Q: What is the target?

A: It is a Tobe domain protein from Bacteroidota, possibly one domain of a longer chain.

Q: Here are the starting sequences.

Target: MDTLSKIYTRMNKIKGEIIAIKSSGSVSIVKINVNNHIISSILLENKGDSFIKIAAHVSVLFKETAVVIAKGTVANISLQNKFSGPIISLEKGAILSILTIHTALGNISSMITTNAVEQLKLSLNDTVTAMIKSNEIMLAV

Minibinder, 70 residues: MRYADAEGLEQVDPSSSPALREAVRELRAEGNTIAFVFLVSAEDGDRVYEVIVEDEDGDMSSYAVLERRR

Here is the predicted structure of the unmutated complex.
């Protein structure tokens, strides 16, 4: 018996520098530079979030389950964070699959259903686009 | 560690919940450092927590911990 068996998700962790902040009410859009590429994040105002400043160095965190994969042309989509590259690792399970994409930000891991892998016919070395919604990103220091 | 995100979740003391104390104890025994502990939802006495940890190599993971109403 293991009442503490937990569902867990690995996180992507990418280091970057805040280069822009735009706020309206309690909501801010923060842009982070990573290797001359931009990650966009949506943050809710928390009193005491003093580290959100231009030039601050931050860790950009997002779960593998937050990474959407597209094969082929991606046009007319609202997702702001889109990074393309080859699949360099693909681990298929019975229900869930984990793949790693080598992008300009570094390696990004994604967990999607095995059915999606099969429907999209994903294979090693395929070029895909990894996408992350701005509201799925956590910034940490 | 400090954080900012789109959720604005409340951090909680792991000692405030038996399920959370046990989960944290196990995670630490596996070599993890606890980075964040969030209360994700509380409904009719049932609680869902999120525990974000960092291992010895600097890799991070998120765990969901359920505490059911007694």
């Amino acid at each position: 018996m293991d009442t503490l068996s937990k569902i867990y998700t690995r996180m992507n962790k990418i280091k970057g520098e805040i280069i822009a902040i735009k706020s309206s009410g309690s909501v801010s859009i923060v842009k982070i530079n990573v290797n001359n590429h931009i990650i966009s994040s949506i943050l809710l105002e928390n009193k005491g979030d003093s580290f959100i400043k231009i030039a601050a160095h931050v860790s950009v965190l997002f779960k593998e389950t937050a990474v959407v994969i597209a094969k082929g042309t991606v046009a007319n989509i609202s997702l702001q964070n889109k990074f393309s590259g080859p699949i360099i690792s693909l681990e298929k399970g019975a229900i869930l699959s984990i793949l790693t994409i080598h992008t300009a930000l570094g390696n990004i891991s994604s967990m999607i259903t095995t059915n999606a892998v099969e429907q999209l016919k994903l294979s090693l070395n395929d070029t895909v686009t990894a996408m992350i919604k701005s509201n799925e990103i956590m910034l940490a220091v | 560690m400090r954080y900012a995100d789109a959720e604005g979740l409340e951090q909680v003391d792991p000692s405030s919940s038996p399920a959370l104390r046990e989960a944290v104890r196990e995670l630490r025994a596996e070599g993890n450092t606890i980075a964040f502990v969030f209360l994700v939802s509380a409904e009719d006495g049932d609680r869902v927590y999120e525990v974000i940890v960092e291992d010895e190599d600097g890799d991070m993971s998120s765990y969901a911990v359920l505490e059911r109403r007694r």

Where do they meet?

A: Mostly along target strands. Binder strand 1 and the following loop form backbone hydrogen bonds with target V141, L139, L44 and I42, while binder strand 4 pairs with target I7, T9 and M11. Several binder side chains gather around target M138, and binder E50 and E54 form salt bridges with target K63 and K13. All structures and binding effects here are computed estimates, with no experiment to confirm them.

Q: The first step combines D5K in that loop, F38L in strand 2 and E54Q in strand 3. What happens?

A: Computed binding goes down. K5 keeps the contacts of D5, but the smaller L38 hardly reaches target M138, and neutral Q54 gives up the salt bridge to target K13. Either loss could contribute.

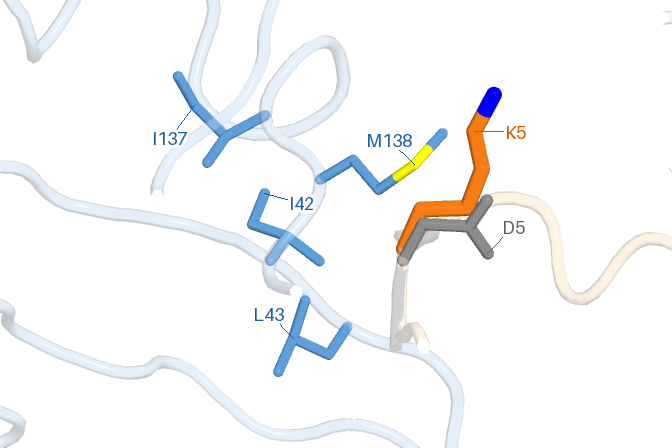
D5K near target I42, L43, I137 and M138, with the old side chain gray, the new one orange and target residues blue. These views use one predicted model apiece and draw its polar contacts as dashes; some don't hold up in repeat predictions, and the text doesn't count them.

Q: What about loop mutation A6G, with E22M in helix 1 and M60R in strand 4?

A: The trio underperforms badly in silico and has no reliable pose. A6 originally lies against target I42 and N135, and E22 has no steady partner. M60 rests on target M11, K13 and L61, where arginine might bring unwelcome positive charge.

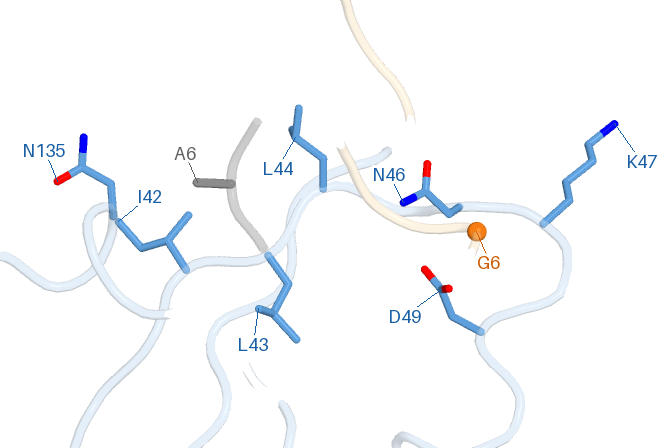
A6G near target I42, L43, L44 and N135, with the variant overlaid on the earlier pose.

Q: And D5Q, with E50W in strand 3 and S61V in strand 4?

A: The calculation disfavors them. Q5 behaves like D5, and V61 adds packing on target Y8 and R10. W50 lies against target K63 and M138 but cannot form the salt bridge to K63, a plausible cost.

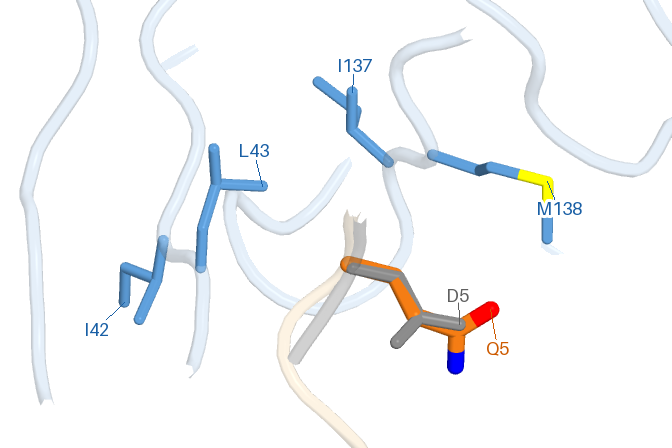
D5Q beside target I42, L43, I137 and M138.

Q: How does A4W, in strand 1, fare alone?

A: It is inferior by the score. Alanine fits against target L43, F51 and I52. Tryptophan keeps those and adds target D49 and V141, but binder F36 loses target M138. The large ring may disturb the neighboring fit.

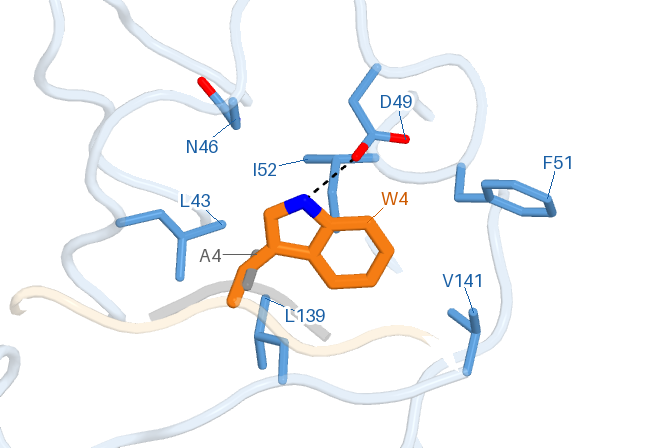
A4W among target L43, D49, F51, I52 and V141.

Q: What does Y63R do in strand 4?

A: Computed binding holds level. Tyrosine packs against target K6 and Y8, and arginine keeps only Y8, which binder S61 now also meets. The aromatic ring seems dispensable.

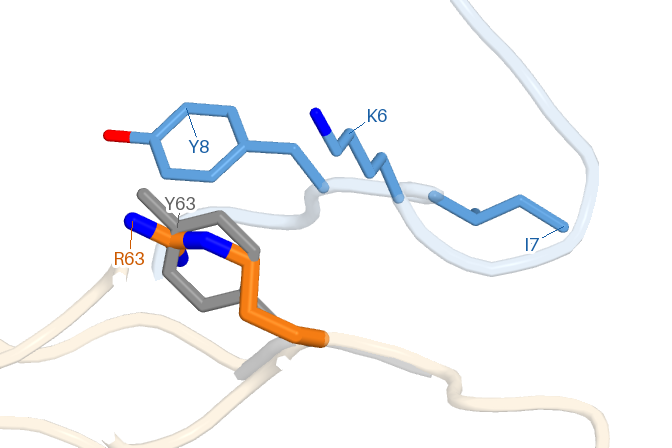
Y63R beside target K6, I7 and Y8.

Q: And G58D, on the same strand?

A: The calculation has no preference. Both residues hydrogen-bond to target K13 through the backbone, and the added acid forms no salt bridge. The starting sequence remains the working design.

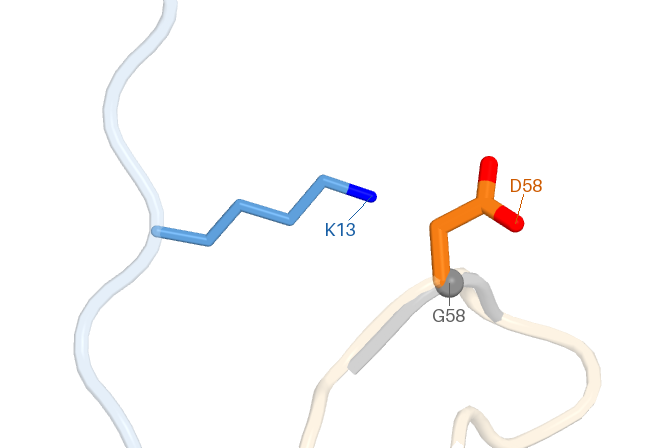
G58D beside target K13.

Q: What comes of E26K in helix 1 together with E50F?

A: The modelled interface deteriorates sharply, leaving no dependable pose. The original E26 lies against target L4, and E50 pairs with target K63. Removing both acids near target lysines may be costly, though their effects cannot be separated.

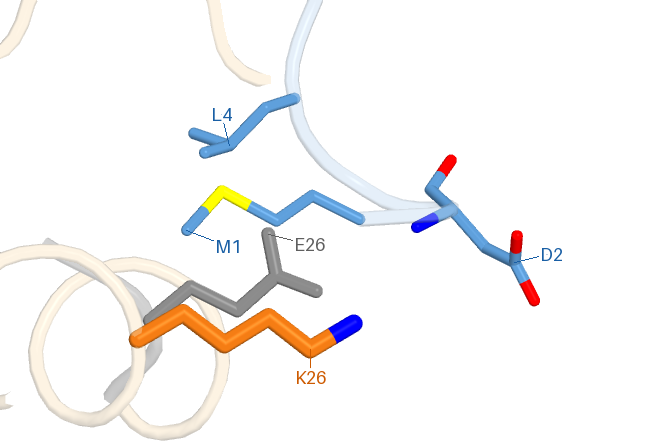
E26K near target M1, D2 and L4.

Q: What about A6G by itself?

A: It outperforms the start in silico and becomes the working design. Glycine gives up alanine's packing on target I42 and N135 and its backbone bond to I42. Meanwhile, binder E7 gains a hydrogen bond to target N135, and binder E26 a salt bridge to target K6. A more flexible loop may let neighbors settle. The earlier trio's result therefore probably involves E22M or M60R.

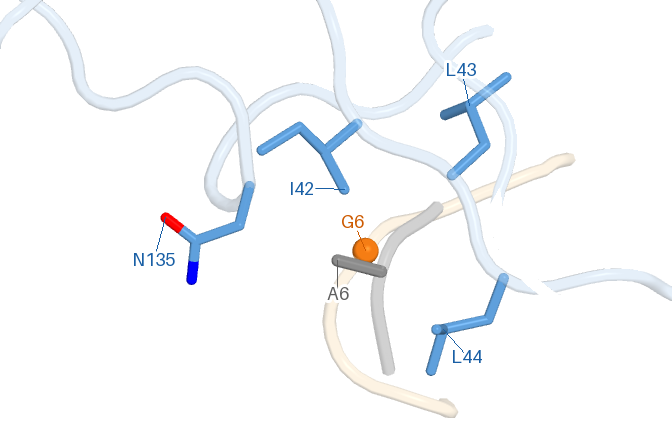
A6G beside target I42, L43, L44 and N135.

Q: Building on that, what about E7Q in the loop with Y63M?

A: The score is essentially unchanged. Q7 loses the hydrogen bond to target N135. M63 keeps target K6 but leaves target Y8, which binder L27 picks up, perhaps in compensation.

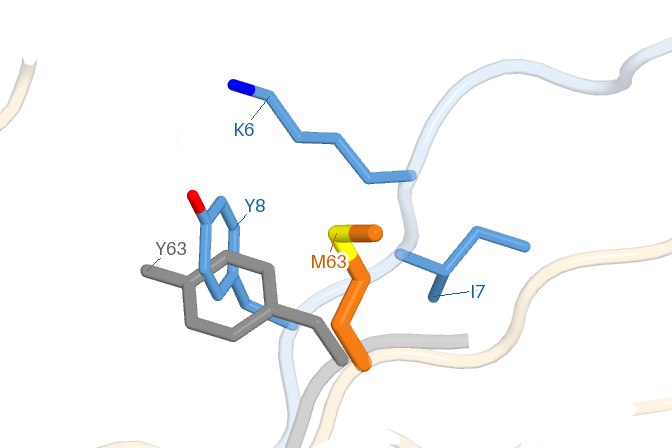
Y63M beside target K6, I7 and Y8.

Q: And A19I with E26Q, both in helix 1?

A: They tie with the working design in silico and are not kept. Position 19 goes from grazing target L4 to having no steady contact. Q26 loses the salt bridge to target K6, suggesting that this pairing is not essential.

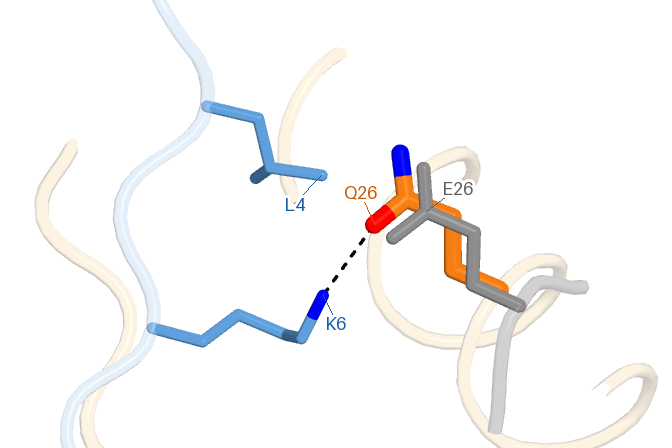
E26Q near target L4 and K6.

Q: How do Y3W in strand 1 and L66H in strand 4 fare?

A: The calculation favors them, and both join the working design. Like tyrosine, W3 packs on target M138 and bonds to target N46 through the backbone. H66, like leucine, only brushes the target's N-terminal stretch, and the bridge from binder E26 to target K6 disappears. A broader ring may cover methionine better, but the contacts do not explain the gain.

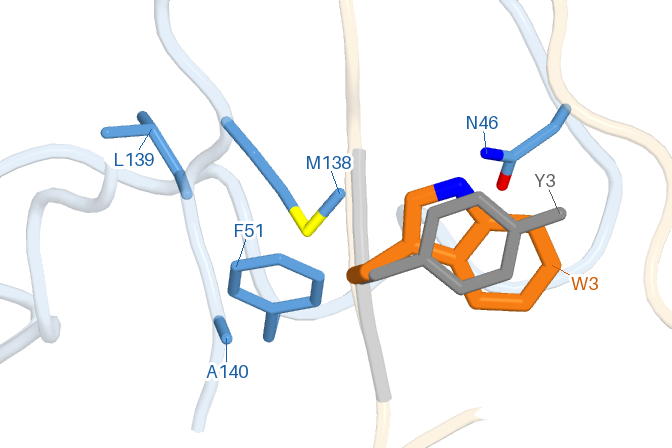
Y3W among target N46, F51, M138, L139 and A140.

Q: What about R2L in strand 1 with R68Y in strand 4?

A: Computed binding goes down steeply. R2 packs on target F51 and V141, hydrogen-bonds to target S50 and pairs with the V141 backbone. L2 holds none of these, while Y68 goes from no steady contact to skimming target D2 and T3. Losing the anchor at position 2 is the likelier cause.

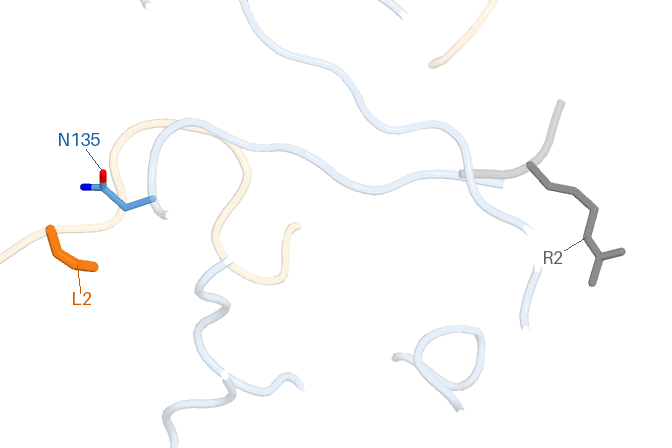
R2L with target N135, the old binder overlaid on the new pose.

Q: And R2W, with S62N in strand 4?

A: This pair underperforms in silico. W2 retains target F51 and V141 and adds G48, but loses the hydrogen bond to S50. N62 keeps the backbone bond to target T9 and adds packing on M11. Arginine's combination of a long stem and a polar tip may suit position 2 better than a ring.

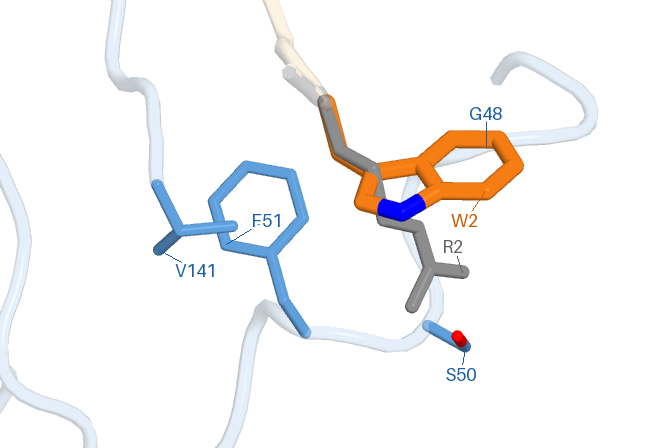
R2W beside target G48, S50, F51 and V141.

Q: What happens with E7N, M60W and S61L?

A: The modelled interface improves, and all three enter the working design. N7 removes a negative charge close to target E136. L61 packs on target Y8 and R10, which serine scarcely reaches. W60 keeps the backbone bond to target M11 and packing on target K13 and L61, though it packs less on M11. Binder E54 and G58 lose their bonds to K13. Reduced repulsion and added nonpolar cover may outweigh that, but no one mutation can be credited.

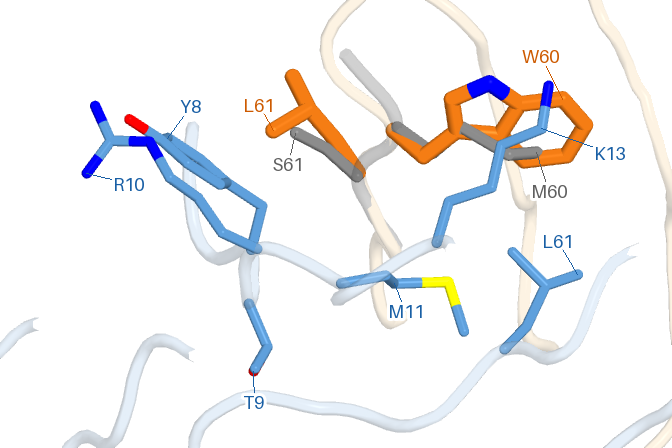
M60W and S61L along target Y8, T9, R10, M11, K13 and L61.

Q: What does E50D do?

A: Computed binding stays about the same, so E50 remains. The shorter acid still forms the salt bridge to target K63, suggesting that charge matters more here than length.

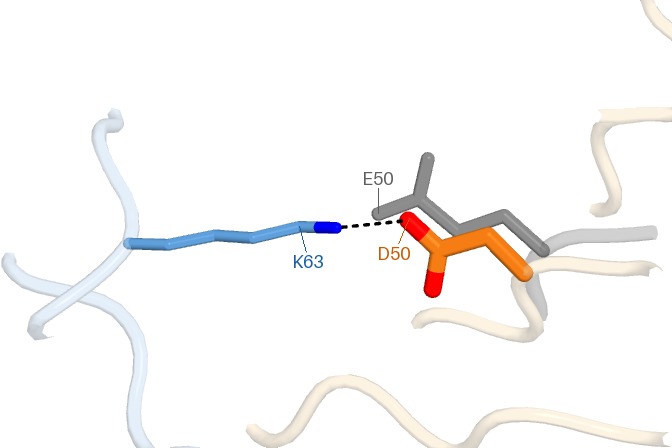
E50D beside target K63.

Q: How about M1I at the N terminus, with A4I and L61T?

A: They are far inferior by the score, with no trustworthy pose. M1 has only glancing contact with target A140 and V141. Branched isoleucine may crowd alanine's place against target L43 and I52, consistent with A4W, and threonine offers target Y8 and R10 less nonpolar surface than leucine.

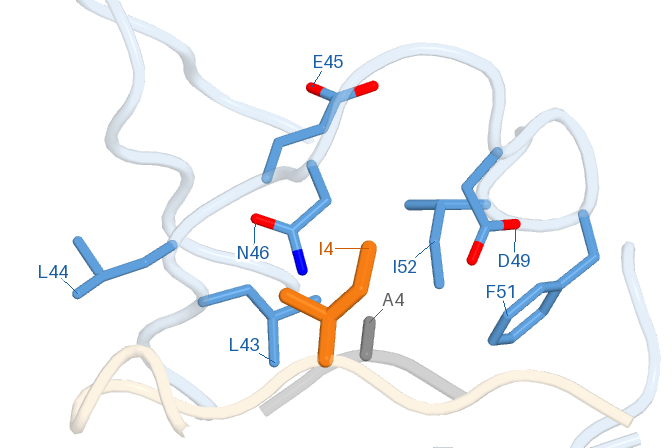
A4I near target L43, L44, F51 and I52.

Q: And G8E in the loop, with E26T?

A: The calculation strongly disfavors them. G8 just brushes target L44, whereas E8 puts an acid near target E45. T26 still packs on target L4, but binder W3 loses its bond to target N46. Charge repulsion or a stiffer loop could be responsible.

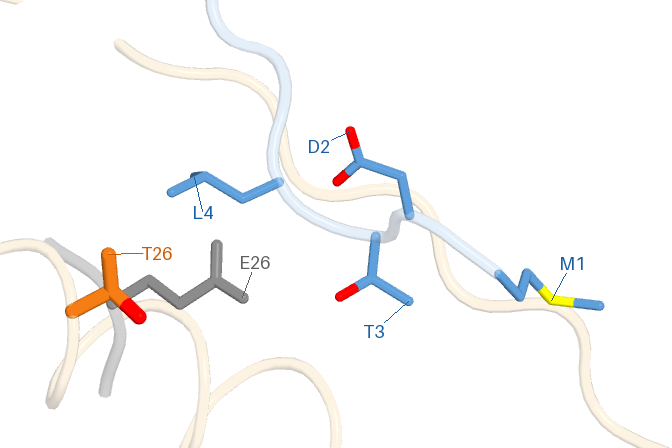
E26T near target M1, D2, T3 and L4.

Q: What about A35V in strand 2?

A: It makes no real difference in silico and is not kept. Neither alanine nor valine has a steady target contact, which fits that result.

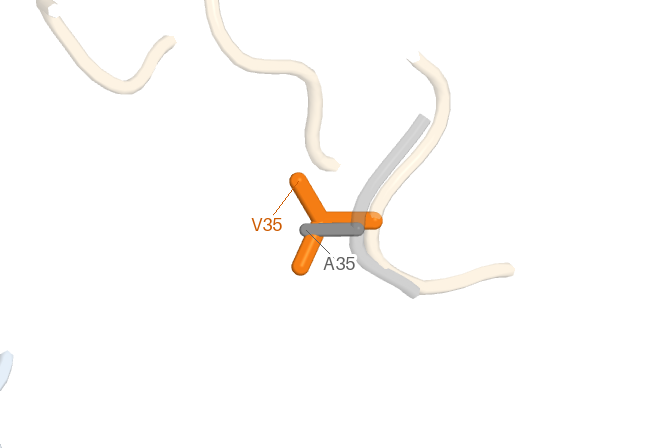
A35V, with no target residue close enough to draw.

Q: What comes of G8I, L61Y and Y63F?

A: The modelled interface deteriorates greatly. Y61 still packs on target Y8 and R10, while F63 keeps Y8 but loses K6. I8 hardly meets target L44, and binder W3 again loses its bond to target N46. Both replacements of G8 share that loss, hinting that the loop needs glycine, although neither comes alone.

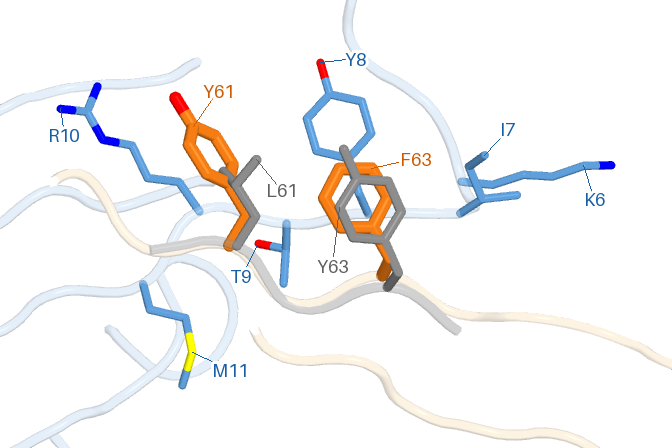
L61Y and Y63F along target K6 through M11.

Q: Which design comes out best overall?

A: The one carrying Y3W, A6G, E7N, M60W, S61L and L66H. It is far superior to the start by the score, and its predicted interface is confident.

Final sequence: MRWADGNGLEQVDPSSSPALREAVRELRAEGNTIAFVFLVSAEDGDRVYEVIVEDEDGDWLSYAVHERRR

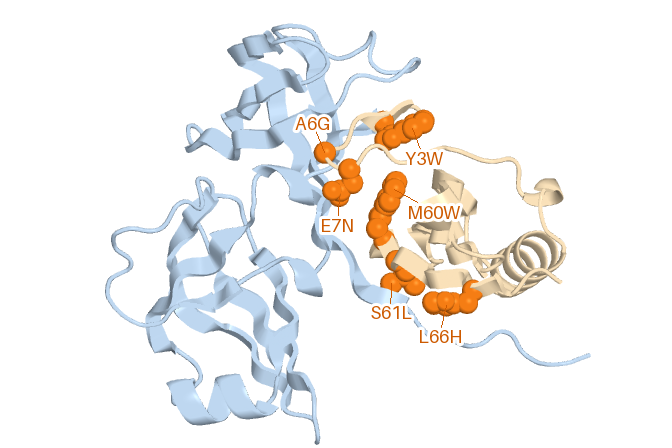
The final complex, target pale blue and binder pale orange, with changed side chains as orange spheres.

Q: What does this target want from a binder?

A: The predictions favor backbone pairing on two fronts: binder positions 2, 4 and 5 with target V141, L139 and L44, and positions 60 and 62 with target M11 and T9. They favor arginine at 2, a small alanine at 4, and aromatics at 3, 36 and 38 around target M138. Position 50 suits either acid, facing target K63. The best design also has tryptophan at 60 and leucine at 61 covering the target strand, although their benefit appears only as part of a group. The loop does best with glycine at 6, and probably glycine at 8 and a neutral residue at 7. Position 63 is more tolerant.

The calculations argue against bulk at 4. More tentatively, since these mutations come in combinations, they disfavor replacing R2, putting aromatics at 50, positive charge at 60, or loop acids near target E45 and E136.